# Fitting a nanobody to an eRF1 domain-containing protein

This site on an eRF1 domain-containing protein poses a mixed chemical problem. A strand offers backbone hydrogen bonds, the neighbouring helices present nonpolar side chains, and charged residues lie close by. The binder, a nanobody, has to accommodate all three.

Target sequence: MDLVRIIGENRSERLVILGDKELAPRLGESLPPHLKDRLVGVQSVHQPRELGEMLELALPHFLRAEVREDVDLLSRLKEGVMRGGPATIGEEEVRAMFEQGRVETLILHPRDGDVARAEMHNQLVLIAQDYRTEVAFVDEPGVLDETDGVGALLRW

Starting binder: EVQLVESGGGLVQAGDSLRLSCTASGRTSGSIFMAWFRQAPGKEREFVSVIFLERGRTDYADSVRGRFSISADSAKNTVYLQMNSLKPEDTAVYYCAVLELVKDETTGEYLILVHWGQGTQVTVSS

Here is the predicted structure of the unmutated complex.
Amino acid sequence: MDLVRIIGENRSERLVILGDKELAPRLGESLPPHLKDRLVGVQSVHQPRELGEMLELALPHFLRAEVREDVDLLSRLKEGVMRGGPATIGEEEVRAMFEQGRVETLILHPRDGDVARAEMHNQLVLIAQDYRTEVAFVDEPGVLDETDGVGALLRW
Amino acid sequence: EVQLVESGGGLVQAGDSLRLSCTASGRTSGSIFMAWFRQAPGKEREFVSVIFLERGRTDYADSVRGRFSISADSAKNTVYLQMNSLKPEDTAVYYCAVLELVKDETTGEYLILVHWGQGTQVTVSS
Repeated sequence: MDLVRIIGENRSERLVILGDKELAPRLGESLPPHLKDRLVGVQSVHQPRELGEMLELALPHFLRAEVREDVDLLSRLKEGVMRGGPATIGEEEVRAMFEQGRVETLILHPRDGDVARAEMHNQLVLIAQDYRTEVAFVDEPGVLDETDGVGALLRW
Repeated sequence: EVQLVESGGGLVQAGDSLRLSCTASGRTSGSIFMAWFRQAPGKEREFVSVIFLERGRTDYADSVRGRFSISADSAKNTVYLQMNSLKPEDTAVYYCAVLELVKDETTGEYLILVHWGQGTQVTVSS
């Protein structure tokens, strides 16, 4: 079994198991902890299906996990800002943190119909690329709702 | 370890064209296809297009069929999304994804793994 060799080197990957209604859950429970942490769904299928059909069955599990991760990012941002931790909100503050090399993750909240915000966000993405910083576009409600839609988690 | 580098997003006018690219690097053993998804503000992330790398078969969401075209350059591990006749409704953050399929030969179960890109913002103004 080469699952650890194939999967274990990429911690950002998410995993769905498809198979027998009884065996697939047992496989999920038997995974090593680092693979179990990536497991976002177990989907039963009655018989072998074409690859496209299996992917259609897996996709909702992946998409729900993405929403959960976005909510977690917004919670971390809120807690950091409220408790004086390594986080900031606002375009000017985030630009200043980039200049100091402190930005770990740039968090952007798009707004429908707001062209000026979209252009500002695109500029920040280019800056993040220059600093090799992670970028997350989040659409979930949270701490950025009544802001310019810009936040950052900081290295320090 | 799979790393995805997306590029090509920006601001364009309705009717314009734009080309997105996504380069995958690192280990992709078991990779079967690359896909594009998008998420407009206030909406759920939706499928846009997929290419099955081994045979080059493609598929598209109905809303983009005939306007968007996905292609791959296997020598560069890069997938492109050519977006023509853009409409304001195409405004979204576009995400590249690499999906891998692994079969457990002992149990016969399938494992599907996804790695998402960070996204690139496309804005289409009227």

All structures here are computed, and every change in binding is a model's judgement of the interface, not a measurement. Numbering runs sequentially along each chain and follows no antibody scheme. Each trial modifies the best design so far, called the reference.

## CDR3 along the target strand

If the binder is given S29D and Y110W, it is predicted to bind about as before, so neither is kept. Trp110, like the tyrosine, pairs its backbone with target Leu18 and rests against Met54, suggesting that the larger ring adds little. Binder position 29, in CDR1, only grazes the target with either side chain.

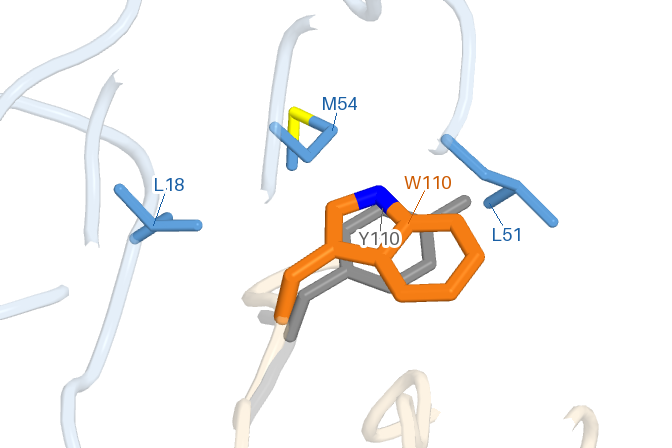
Y110W beside target Leu18, Leu51 and Met54, with the old side chain gray, the new one orange and target residues blue. Here and below, any dashes link polar atoms that lie close in one sampled model; the text follows the consensus of the predictions, so the two can differ.

With E109V, predicted affinity rises, and this variant becomes the reference. Binder Glu109 hydrogen-bonds to the backbone of target Asp20, but also lies against nonpolar Leu23, Ala24 and Leu27. Valine gives up the bond and keeps those helix contacts. The likely benefit is removing a carboxylate from greasy surroundings next to another acid.

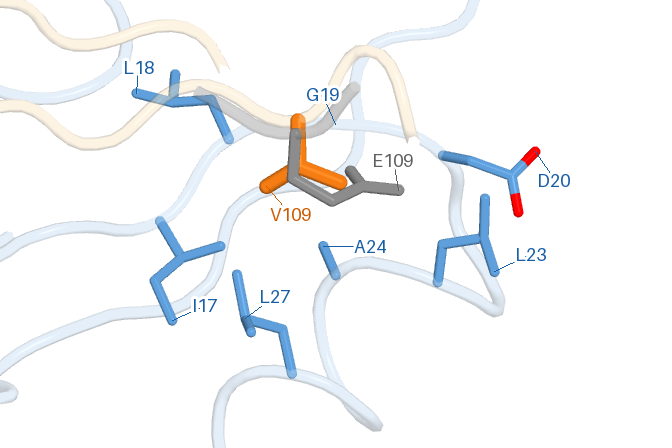
E109V near target Asp20, Leu23, Ala24 and Leu27.

Upon I112R, the complex is expected to form far less readily, and the substitution is rejected. Binder Ile112 pairs its backbone with target Val16 and nestles among Leu18, Met54, Leu55 and Phe62. The variant cannot be placed reliably, plausibly because burying a charge in that pocket costs too much.

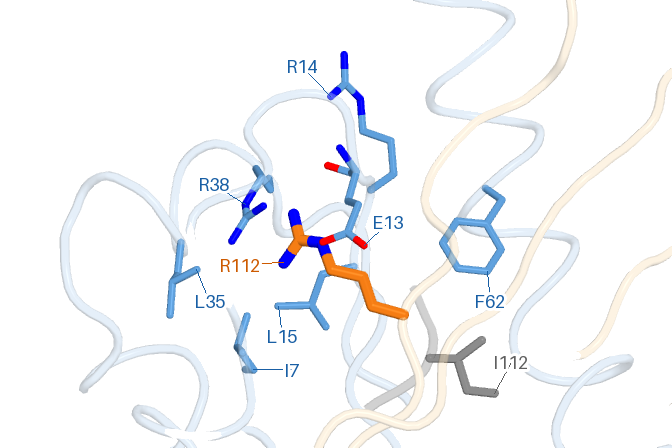
I112R laid onto the earlier design's pose, with target Arg14, Leu15 and Phe62 among the residues drawn.

For L101N with T107I, the computed result is a loss relative to the reference, which stays. Binder Asn101 still meets target Leu51, though with a polar amide, while position 107 loses its faint touch on target Leu23. Binder Ile112 also loses target Met54. Poorer nonpolar packing may be responsible, but the two substitutions cannot be separated.

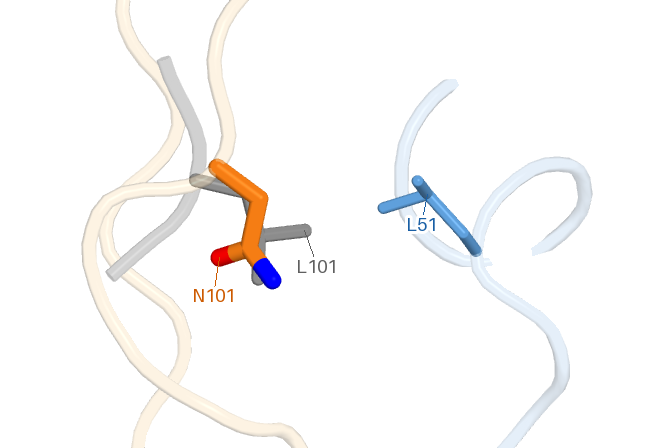
L101N beside target Leu51.

The variant with S29P and L111D is predicted to bind far less avidly and is discarded. In the reference, binder Leu111 sits against target Leu3, Ile7 and Leu15, whereas Ser29 merely brushes target Ile6. No dependable arrangement emerges for the variant. Aspartate in a hydrophobic patch is the natural suspect, although proline could also disturb CDR1.

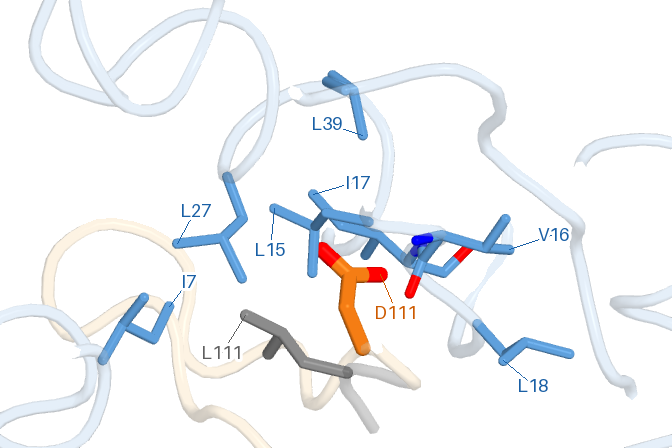
L111D laid onto the earlier design's pose, near target Ile7, Leu15 and Ile17.

Together, S29K and L111N severely compromise modelled affinity and are also dropped. Again the binder's placement is uncertain. Asparagine is close to leucine in size and uncharged, so polarity alone may spoil the fit against target Leu3, Ile7 and Leu15, though Lys29 may contribute.

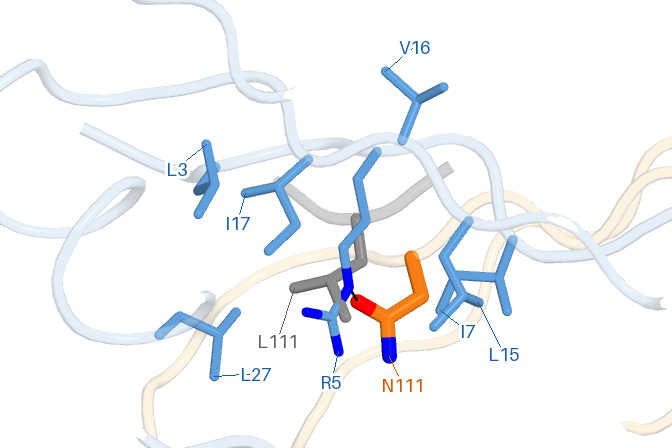
L111N with target Leu3, Ile7, Leu15 and Leu27.

Given L111E alone, the binder is expected to bind far worse, so leucine stays. The model finds no trustworthy pose, and this time binder position 111 is isolated. Losing its nonpolar packing could therefore explain the previous two trials without any effect from position 29.

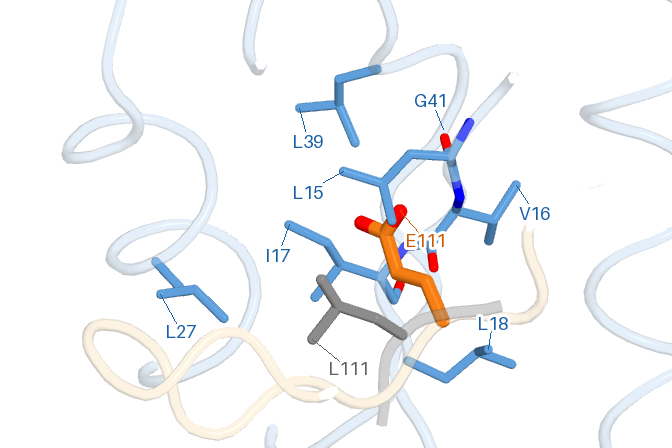
L111E laid onto the earlier design's pose, near target Leu15, Ile17 and Leu27.

## CDR1 and CDR3 against the target helices

Upon S29E and F33G, the complex is predicted to form less readily, and the reference stands. Binder Phe33 leans on target Leu51, but neither new residue holds a steady contact. Binder Leu99 gains packing against target Leu55, apparently without compensating. Since an acid at position 29 is tolerated in the first trial, the missing ring is the likelier cause.

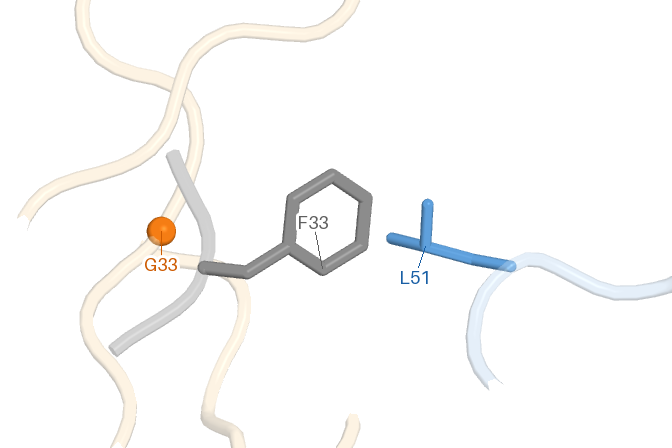
F33G beside target Leu51.

For F33Y with L99F, the computed result is a gain, and both carry forward. Binder Leu99 only skims target Leu55, whereas Phe99 settles against both Leu55 and Phe62. Tyr33, meanwhile, has less contact with target Leu51 than phenylalanine does. This points to better filling of the helix face by Phe99, though no trial isolates it.

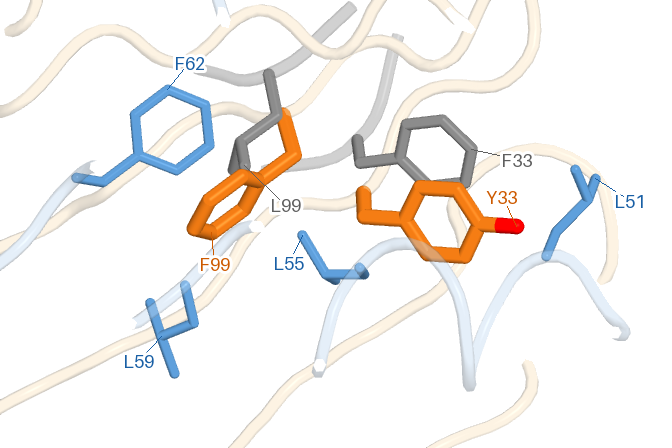
F33Y and L99F with target Leu51, Leu55, Leu59 and Phe62.

The variant with L101M and V102L is expected to bind about as well as the reference and is not adopted. Binder Met101 keeps target Leu51 and adds Met54, while position 102 trades target Met1 and Ile6 for Leu3. These nonpolar contacts seem to be rearranged without net benefit.

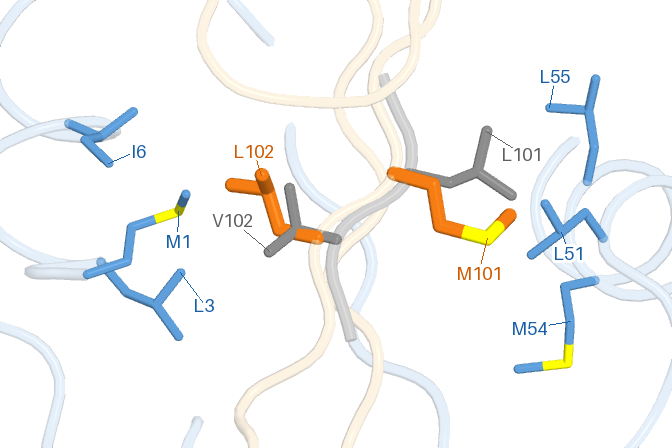
L101M and V102L near target Leu3, Ile6, Leu51 and Met54.

The pair Y33L and L111I boosts predicted affinity, giving a new reference. Binder Leu33 lies against target Leu55, replacing tyrosine's marginal contact with Leu51, which binder Phe52 now engages. Binder Ile111 retains target Leu3, Leu15 and Leu27 and adds Ile7. Either substitution, or both, may improve the hydrophobic fit.

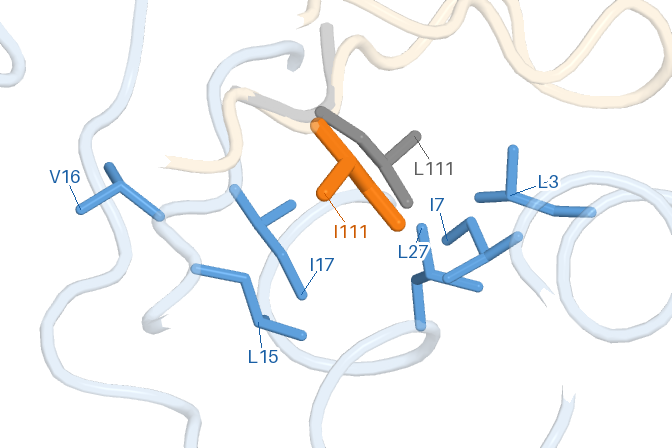
L111I among target Leu3, Ile7, Leu15 and Leu27.

If the binder is given L33W, it is predicted to bind much the same, and leucine remains. The side chain switches from target Leu55 to Leu51, and binder Ile112 also loses Leu55. Position 33 appears to accept different nonpolar shapes without rewarding extra bulk.

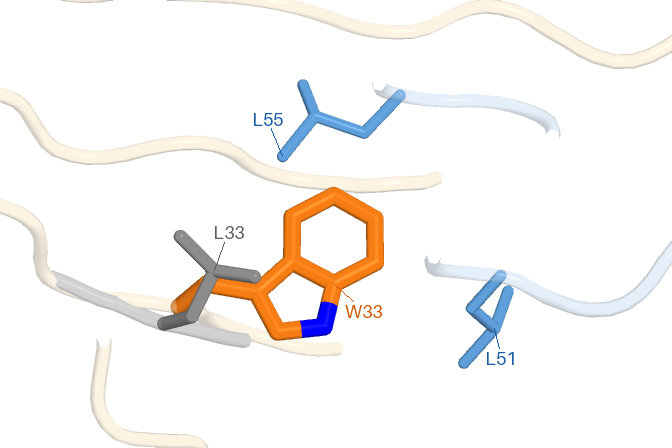
L33W beside target Leu51 and Leu55.

## The charged loop and the strand edge

With R27E, computed affinity stays about where it is, so the reference is unchanged. Binder Arg27, in CDR1, forms a salt bridge with target Glu13, while Glu27 has no lasting partner. The bridge may be worth little, or new hydrogen bonds from binder His115 and Gln121 may offset its loss.

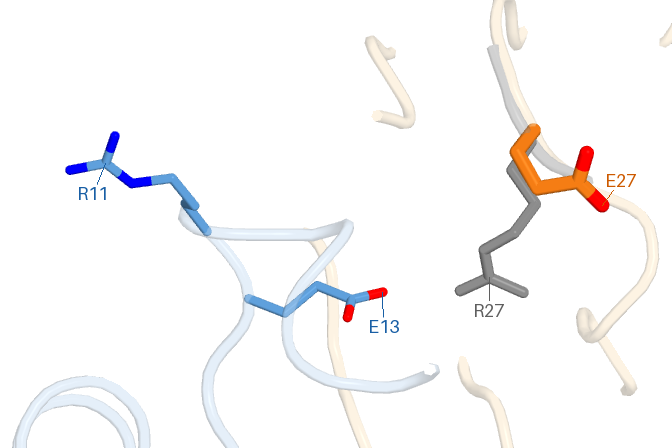
R27E near target Arg11 and Glu13.

Upon V109E and Y110P, the complex is expected to form less readily, and neither is kept. Binder Glu109 regains its hydrogen bond to the backbone of target Asp20, but sits near that residue's negative charge. Binder Pro110 keeps a backbone bond to target Leu18 and contact with Met54. The loss agrees with the earlier E109V result, although proline, which is rigid and lacks a backbone NH, may share the blame.

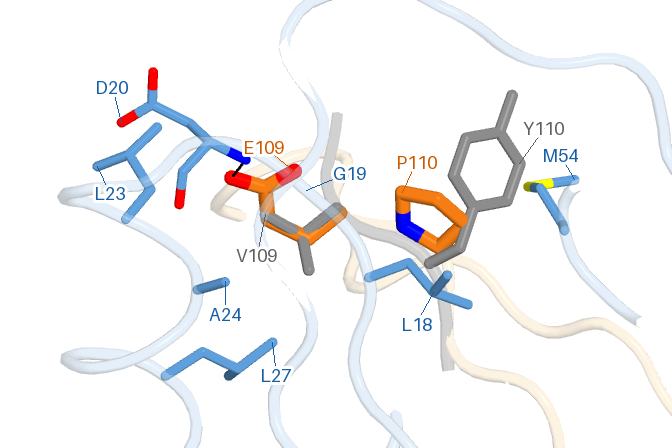
V109E and Y110P with target Leu18, Asp20, Leu23 and Met54.

For V109G with I112L, the prediction is parity, and the reference is retained. Binder Gly109 gives up packing against target Leu23, Ala24 and Leu27. Binder Leu112 touches fewer residues, but preserves the backbone bond to target Val16 and contacts with Leu55 and Phe62. Unless the substitutions offset each other, avoiding glutamate at 109 seems to matter more than valine's packing.

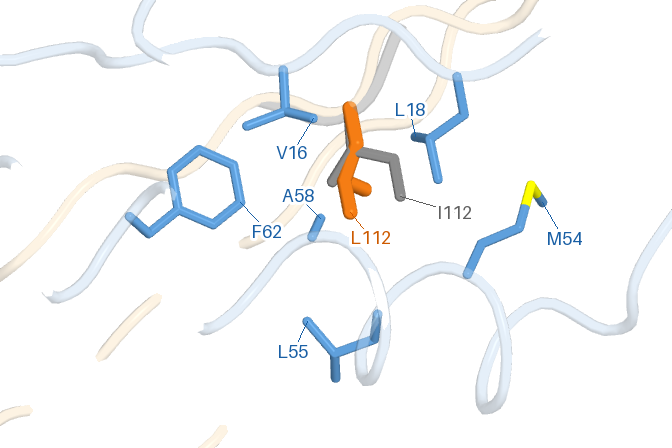
I112L among target Val16, Leu18, Leu55 and Phe62.

The variant with Y110F and H115Y is modelled to bind about as avidly as the reference and is not carried forward. Binder Phe110 keeps the backbone bond to target Leu18 and the contact with Met54, so the hydroxyl looks dispensable. Binder Tyr115 rests against target Glu13 just as histidine does.

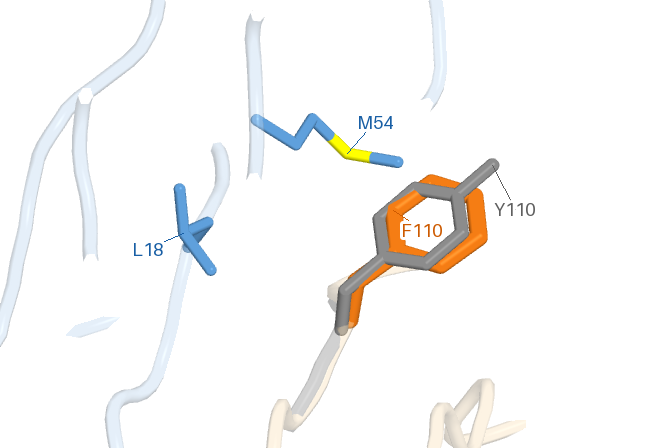
Y110F beside target Leu18 and Met54.

## The interface as a whole

The best design carries F33L, L99F, E109V and L111I relative to the start. It is predicted to bind far better, with a confidently modelled interface.

Final binder: EVQLVESGGGLVQAGDSLRLSCTASGRTSGSILMAWFRQAPGKEREFVSVIFLERGRTDYADSVRGRFSISADSAKNTVYLQMNSLKPEDTAVYYCAVFELVKDETTGVYIILVHWGQGTQVTVSS

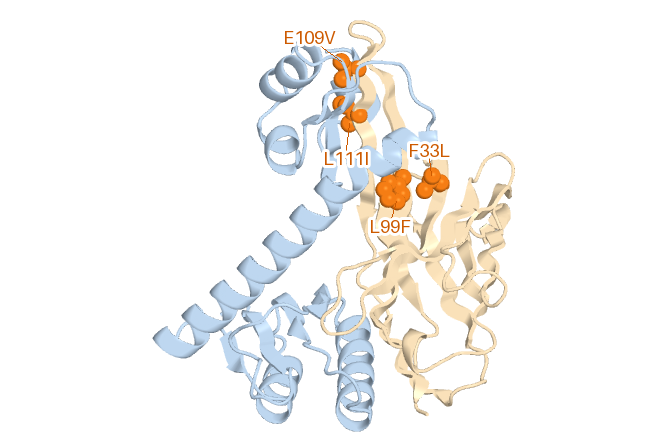
The final complex, with the target pale blue, the binder pale orange and side chains that differ from the start as orange spheres.

The predictions favor a CDR3 whose positions 110, 112 and 114 pair their backbones with target Leu18, Val16 and Arg14. Binder positions 111 and 112 want aliphatic side chains, isoleucine in the best design, facing target Leu3, Ile7 and Leu15 on one side and Leu55 and Phe62 on the other. The target helix bearing Leu51 and Leu55 is best served by phenylalanine at binder position 99 and nonpolar residues at 33 and 101, though that evidence comes mostly from paired substitutions. Binder position 110 accepts each aromatic tried, and the salt bridge from 27 appears optional.

Above all, the predictions argue against charge at binder positions 111 and 112. Glutamate at 109 is also disfavored, as, less certainly, are asparagine at 101 or 111, glycine at 33 and proline at 110.